# Mutating a minibinder against COX assembly mitochondrial protein

The target is COX assembly mitochondrial protein from Archelosauria.

Target sequence: MERPASAAGEPKLRHVEKDVLIPKMMREKARELCSDKVQDFTKCCQETGFLMVIKCQQENAALKECLTAYYSDPAFYEECKMEYLKQREEYRKTGIPAKRKQQKLPTSM

Starting binder sequence: SSPSERLVAALHRRVIDLGKEALRKTRSPAIKKITHKILSIGATMALLMEPKDAIVILRDLIAILEALIQ

Co-folded model of the target and the binder:
Amino acid sequence: MERPASAAGEPKLRHVEKDVLIPKMMREKARELCSDKVQDFTKCCQETGFLMVIKCQQENAALKECLTAYYSDPAFYEECKMEYLKQREEYRKTGIPAKRKQQKLPTSM
Amino acid sequence: SSPSERLVAALHRRVIDLGKEALRKTRSPAIKKITHKILSIGATMALLMEPKDAIVILRDLIAILEALIQ
Repeated sequence: MERPASAAGEPKLRHVEKDVLIPKMMREKARELCSDKVQDFTKCCQETGFLMVIKCQQENAALKECLTAYYSDPAFYEECKMEYLKQREEYRKTGIPAKRKQQKLPTSM
Repeated sequence: SSPSERLVAALHRRVIDLGKEALRKTRSPAIKKITHKILSIGATMALLMEPKDAIVILRDLIAILEALIQ
């Protein structure tokens, strides 16, 4: 068992994976996890137009707090990294791309 | 980065630049407070939201700031 699993290539990340793909997954999952606050803020902006600057500050703060808590959480990053690596390995084995839809609907996570 | 992500960054930079100009030019405490609120929403949009949602809001914020500076 001596580290063979951790050395199985999961720790090696390319630049684009670290700086683009994993952060993209983090944004998508955080939006889902904060979806009630995304909806509240978006609805407030649509209903108030330019007055959103005054009228939607509470919704803005709630959304910012929710998203920032996930983005700054190292455990959330590791969870997203592990999920990305799992999808990468599944694609390598099967040739079937996850296609961008999996991040939207199959949130049966 | 994608074209949408580059656009969001450019719009956010514009919001920041206009916000600084508004803060320099105004003597009104009310306009300063509104400008800080605009900058807060801009940061949420640019840094934390999906690009397509951010683009719409950031453009509205730019229009508000341009009106405040005139």

Every structure and binding outcome here comes from prediction, with nothing measured.

## Helix 2 around target V53

Binder I38, on helix 2, rests against target V53. What does I38L do to the starting design, our first parent sequence?

Result: Predicted binding is weaker, so the parent sequence stays, as it does unless a candidate improves on it. No reliable binding position emerges. Leucine matches isoleucine in size, suggesting that branching matters here.

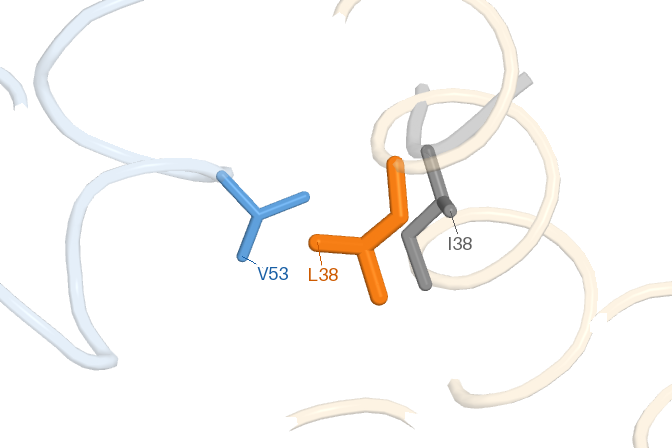
I38L beside target V53, with the old side chain gray, the new one orange and target residues blue. Dashes in these pictures mark polar contacts in a single prediction; some don't hold up in repeat predictions, and the text doesn't count them.

What if I38W offers target V53 a large aromatic ring instead?

Result: This candidate is expected to be a weaker binder, and its placement is uncertain. Tryptophan may be too bulky for the space.

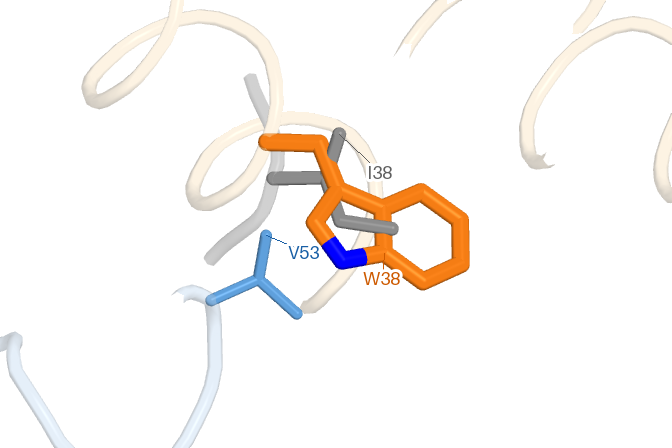
I38W beside target V53.

Binder K37 lies against target Q57, and binder I41 against target F41 and N60. How does K37L/I41Q fare?

Result: Predicted binding weakens, with no dependable model of the complex. Either mutation, or both, could be responsible.

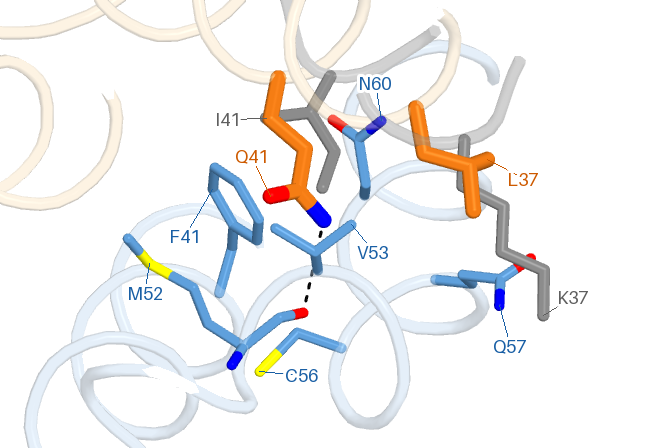
K37L/I41Q with target F41, Q57, N60 and their neighbors.

How does I41L alone suit that spot beside target F41 and N60?

Result: Predicted binding is about the same. Leucine keeps both contacts and adds target M52 and V53, so touching more residues need not bring a gain.

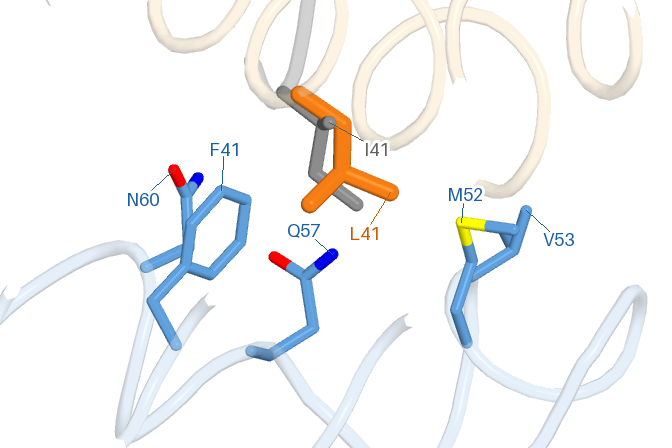
I41L among target F41, M52, V53, Q57 and N60.

## Helix 3 along target F50 and M52

Binder D60 and I64 both lean on target F50. What happens with D60N/I64E?

Result: There is little change in predicted binding. Binder N60 has no consistent partner, while E64 still meets target F50, perhaps through the nonpolar stem of its side chain.

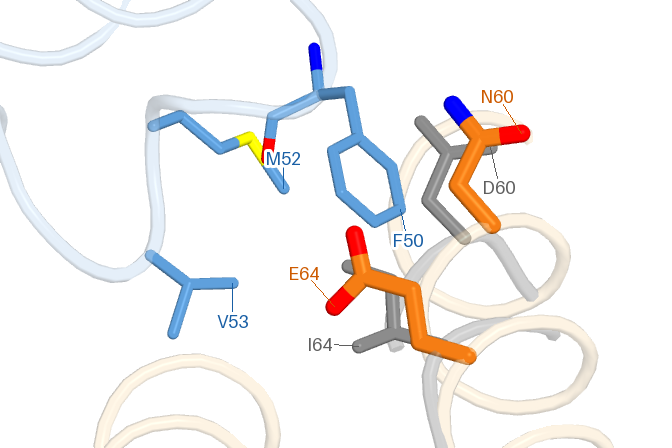
D60N/I64E near target F50, M52 and V53.

Binder I57 sits against target C45 and M52. What does a polar amide, I57N, do here?

Result: Predicted binding is much stronger, and this candidate becomes the parent sequence. N57 keeps target M52 but leaves C45. Meanwhile, binder M45 gains target M52, and binder M49 gains target F41 and C45. The smaller residue may let the binder settle so that both methionines reach this hydrophobic patch.

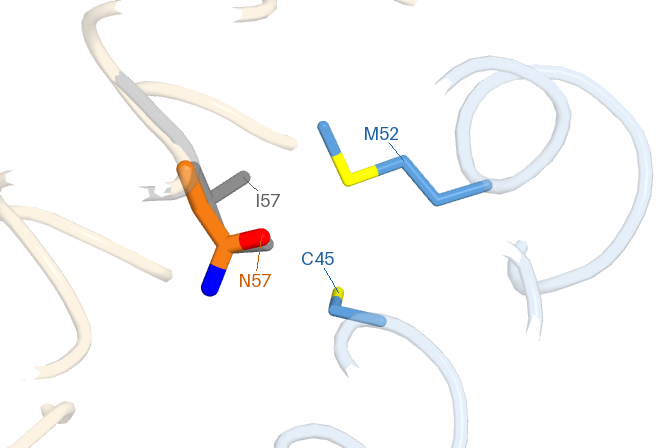
I57N near target C45 and M52, with the old binder laid onto the new pose.

Binder I64 still contacts target F50. What is the effect of I64D?

Result: The candidate is expected to be a much weaker binder. D64 only grazes target F50 and V53, binder D60 loses target F50, and binder D53 loses target T42. Compared with the glutamate tolerated in the earlier pair, aspartate probably offers too little nonpolar surface to the ring.

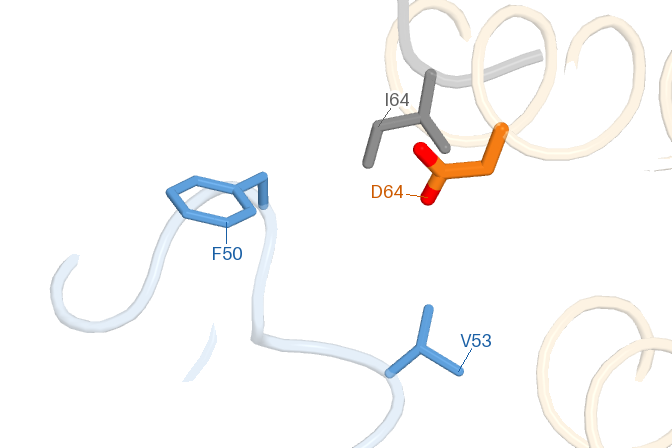
I64D beside target F50 and V53.

## The center, around target F41

Binder I34 touches target V53, while binder I41 now meets target F41, V53 and N60. What does I34L/I41F change?

Result: Predicted binding holds roughly level. L34 keeps its contact, and the new phenylalanine adds target C45, M52, C56 and Q57. Binder N57 gains a hydrogen bond to the target C45 backbone and binder A63 reaches target F50, but binder M49 loses target C45. The contacts do not explain the lack of benefit.

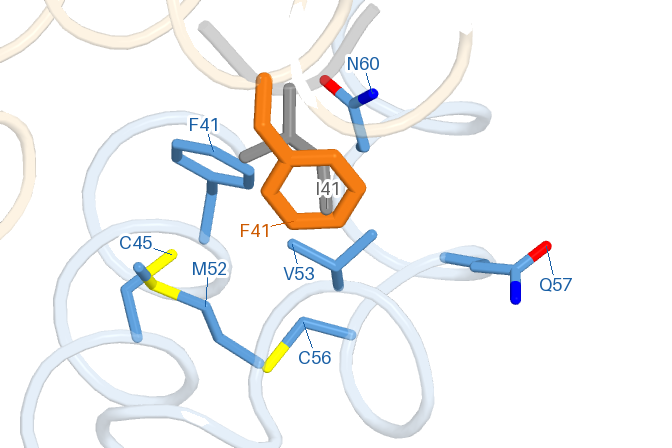
I41F among target F41, C45, M52, V53, C56, Q57 and N60.

Binder T44 touches target F41 and hydrogen-bonds to target N60, and binder N57 touches target M52. How do two aromatics, T44F/N57Y, fare?

Result: Predicted binding is far weaker, and the binder cannot be placed with confidence. Phenylalanine cannot make threonine's side-chain hydrogen bond, and either ring may crowd the interface.

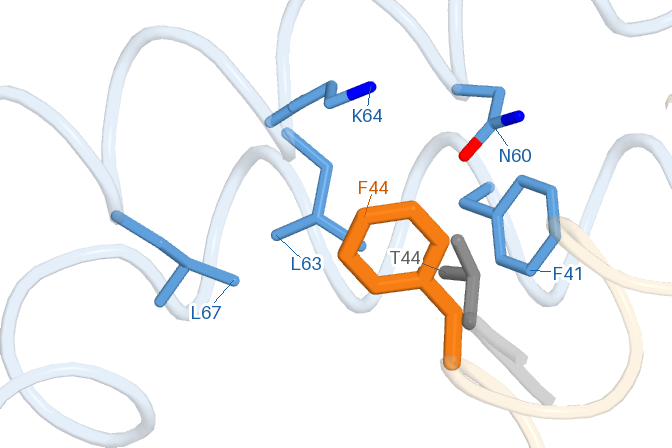
T44F with target F41, N60, L63, K64 and L67.

Binder M45 contacts target F41 and M52, sharing the latter with binder N57. What follows from M45Q/N57D?

Result: A weaker binder is expected. Q45 retains only target F41, D57 stays on target M52, and binder M49 loses target T42 and C45. Extra polarity or charge may suit this patch poorly, though the two effects cannot be separated.

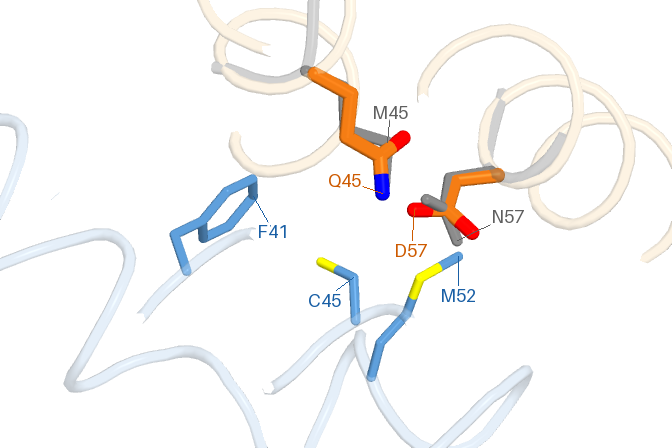
M45Q/N57D near target F41, C45 and M52.

What about M45Y alone, replacing the methionine that touches target F41 and M52?

Result: Predicted binding becomes much weaker, with no convincing bound arrangement. A rigid ring probably cannot fit where flexible methionine does.

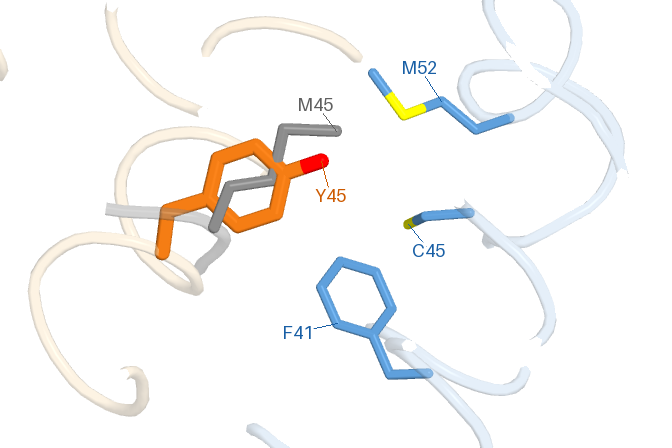
M45Y near target F41, C45 and M52.

## Along the length of helix 2

Binder L47 only brushes target R31. What does a negative charge, L47E, do?

Result: This candidate is expected to be a stronger binder and becomes the parent sequence. E47 makes only glancing contact with target R27, R31 and Y71, while target C45 passes from binder M49 to binder M45. Attraction to the two arginines is a plausible reason for the gain.

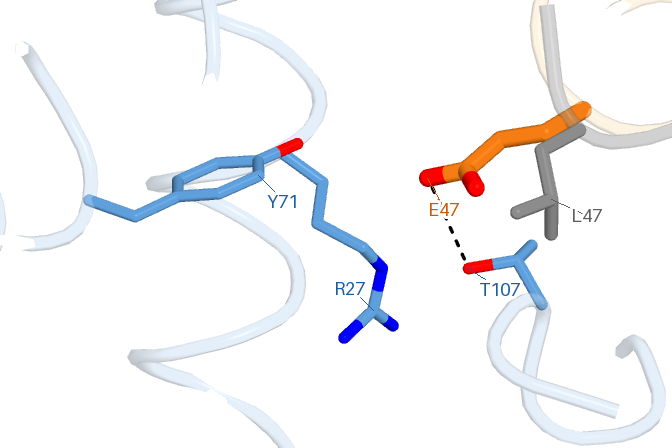
L47E with target R27, Y71 and T107.

Binder I34 rests on target V53. Does enlarging it with I34F matter?

Result: Predicted binding is essentially unchanged. F34 touches the same valine, and its extra bulk finds no new partner.

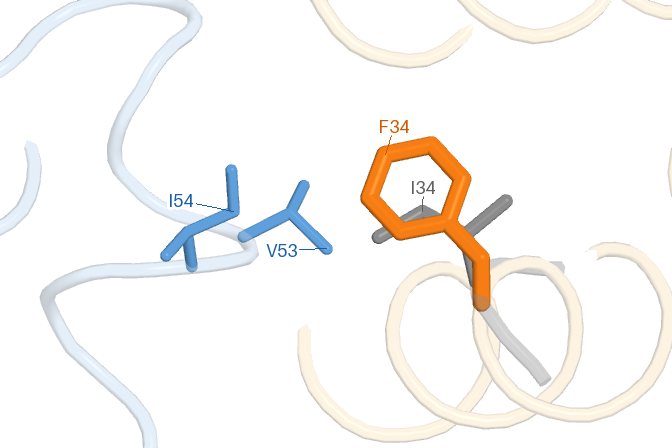
I34F beside target V53 and I54.

Binder I41 contacts target F41, V53 and N60. Binder L48 touches target R31, L63 and L67, with a hydrogen bond from its backbone to R31. What comes of I41Q/L48A?

Result: Predicted binding is stronger, and both mutations join the parent sequence. Q41 keeps target F41 and N60 and hydrogen-bonds to the target M52 backbone. A48 touches only target R31, while binder E47 settles against target R27 and Y71, hydrogen-bonding to the tyrosine. The new polar contacts may help, and alanine may make room for them. Neither mutation earns sole credit, especially since I41Q also appears in a weaker candidate alongside K37L.

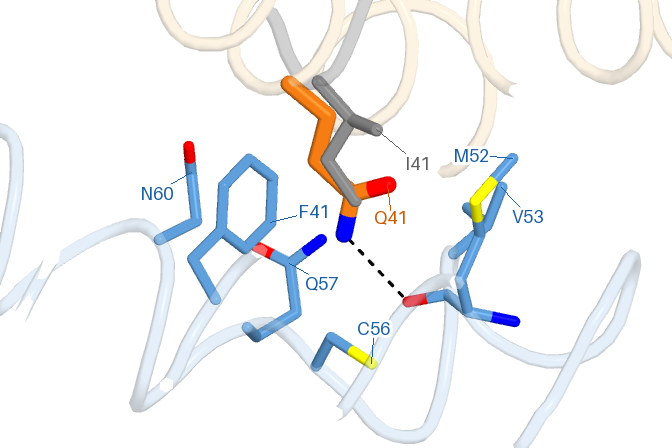
I41Q among target F41, M52, V53, C56, Q57 and N60.

Binder H36 has no lasting contact with the target. What does H36N do?

Result: Predicted binding stays about level. Asparagine finds no partner either, as expected for a position outside the interface.

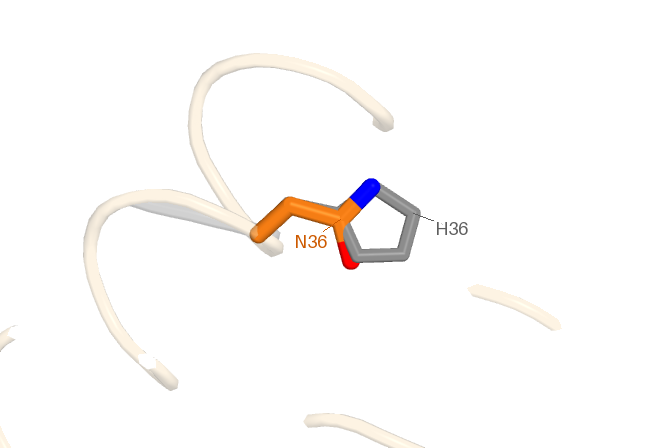
H36N, with no target residue close enough to draw.

Binder Q41 touches target F41 and N60 and bonds to the target M52 backbone. How does the longer, charged Q41R compare?

Result: It is expected to be a weaker binder. Arginine adds hydrogen bonds to target Q57 and the target V53 backbone, but binder K37 loses target Q57 and binder N57 loses target M52. Burying a charge and disturbing neighbors may cost more than the bonds repay.

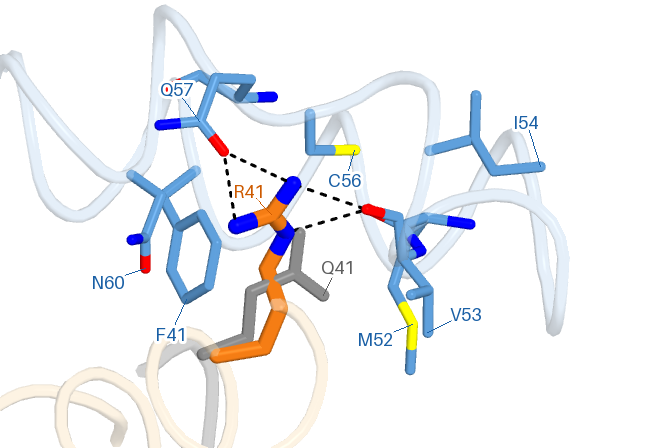
Q41R with target F41, M52, V53, Q57, N60 and their neighbors.

## The loop and its flanking helices

Binder K37 touches target Q57, and binder M49, in the loop, meets target F41, T42 and C45. What happens with K37A/M49L?

Result: Predicted binding is comparable. A37 hardly reaches the target and L49 keeps only target F41. A new hydrogen bond from binder Q41 to the target V53 backbone may offset these losses.

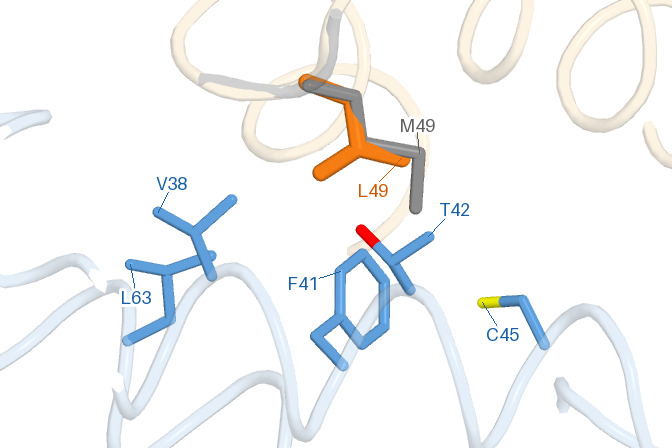
M49L near target V38, F41, T42, C45 and L63.

Binder E47 lies against target R27 and Y71, hydrogen-bonding to Y71 and, through its backbone, to target R31. What does E47W bring?

Result: A similarly strong binder is expected. Tryptophan loses the bond to target Y71 but bonds to the target R27 backbone and reaches target L67 and T68. Broader packing may substitute for charge attraction.

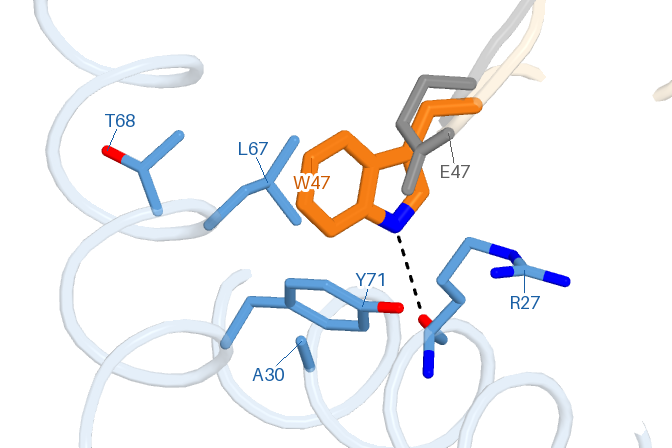
E47W with target R27, A30, L67, T68 and Y71.

Binder D53, on helix 3, touches target T42 and hydrogen-bonds to target Q46. Does removing its charge with D53Q matter?

Result: Predicted binding barely moves. Glutamine leaves target T42 but still bonds to target Q46, suggesting that the charge is dispensable.

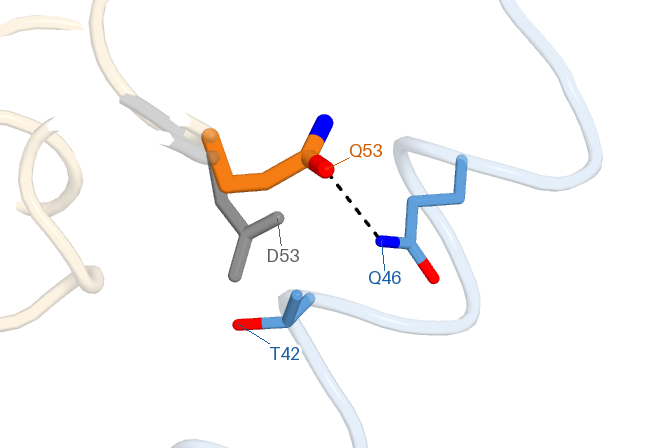
D53Q beside target T42 and Q46.

## What the target wants from a binder

The best candidate overall carries I41Q/L47E/L48A/I57N, and its predicted binding is much stronger than the starting design's.

Final sequence: SSPSERLVAALHRRVIDLGKEALRKTRSPAIKKITHKILSQGATMAEAMEPKDAIVNLRDLIAILEALIQ

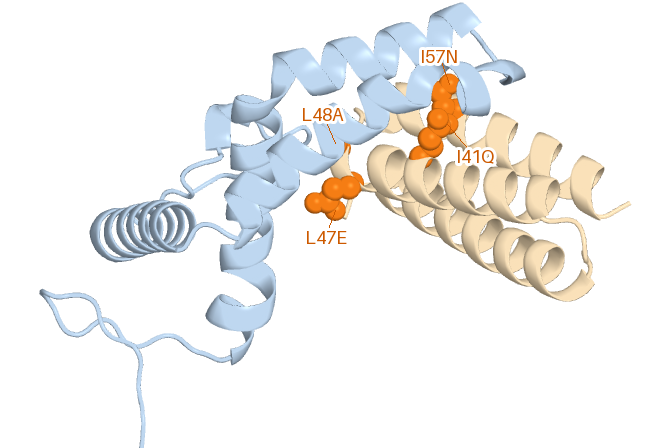
The final complex, with the target pale blue, the binder pale orange and side chains that differ from the start as orange spheres.

The predictions favor closely fitted nonpolar side chains on the target's hydrophobic face: binder I38 on target V53, binder M45 on target F41 and M52, and a residue at binder 64 with enough nonpolar surface for target F50. Asparagine at binder 57, beside target M52, gives the clearest gain from a single mutation.

They also favor well-placed polar groups. Binder S40 and T44 hydrogen-bond to target N60, and binder Q41, favored together with the small A48, bonds to the target M52 backbone. At binder 47, glutamate or tryptophan suits the patch around target R27, R31 and Y71. Binder positions 34, 36, 49 and 53 tolerate the substitutions tried.

The predictions argue against leucine or tryptophan at binder 38, arginine at 41, tyrosine at 45 and aspartate at 64, and against K37L/I41Q, T44F/N57Y and M45Q/N57D as pairs. Throughout, a side chain's fit with its neighbors appears to matter more than how many target residues it touches.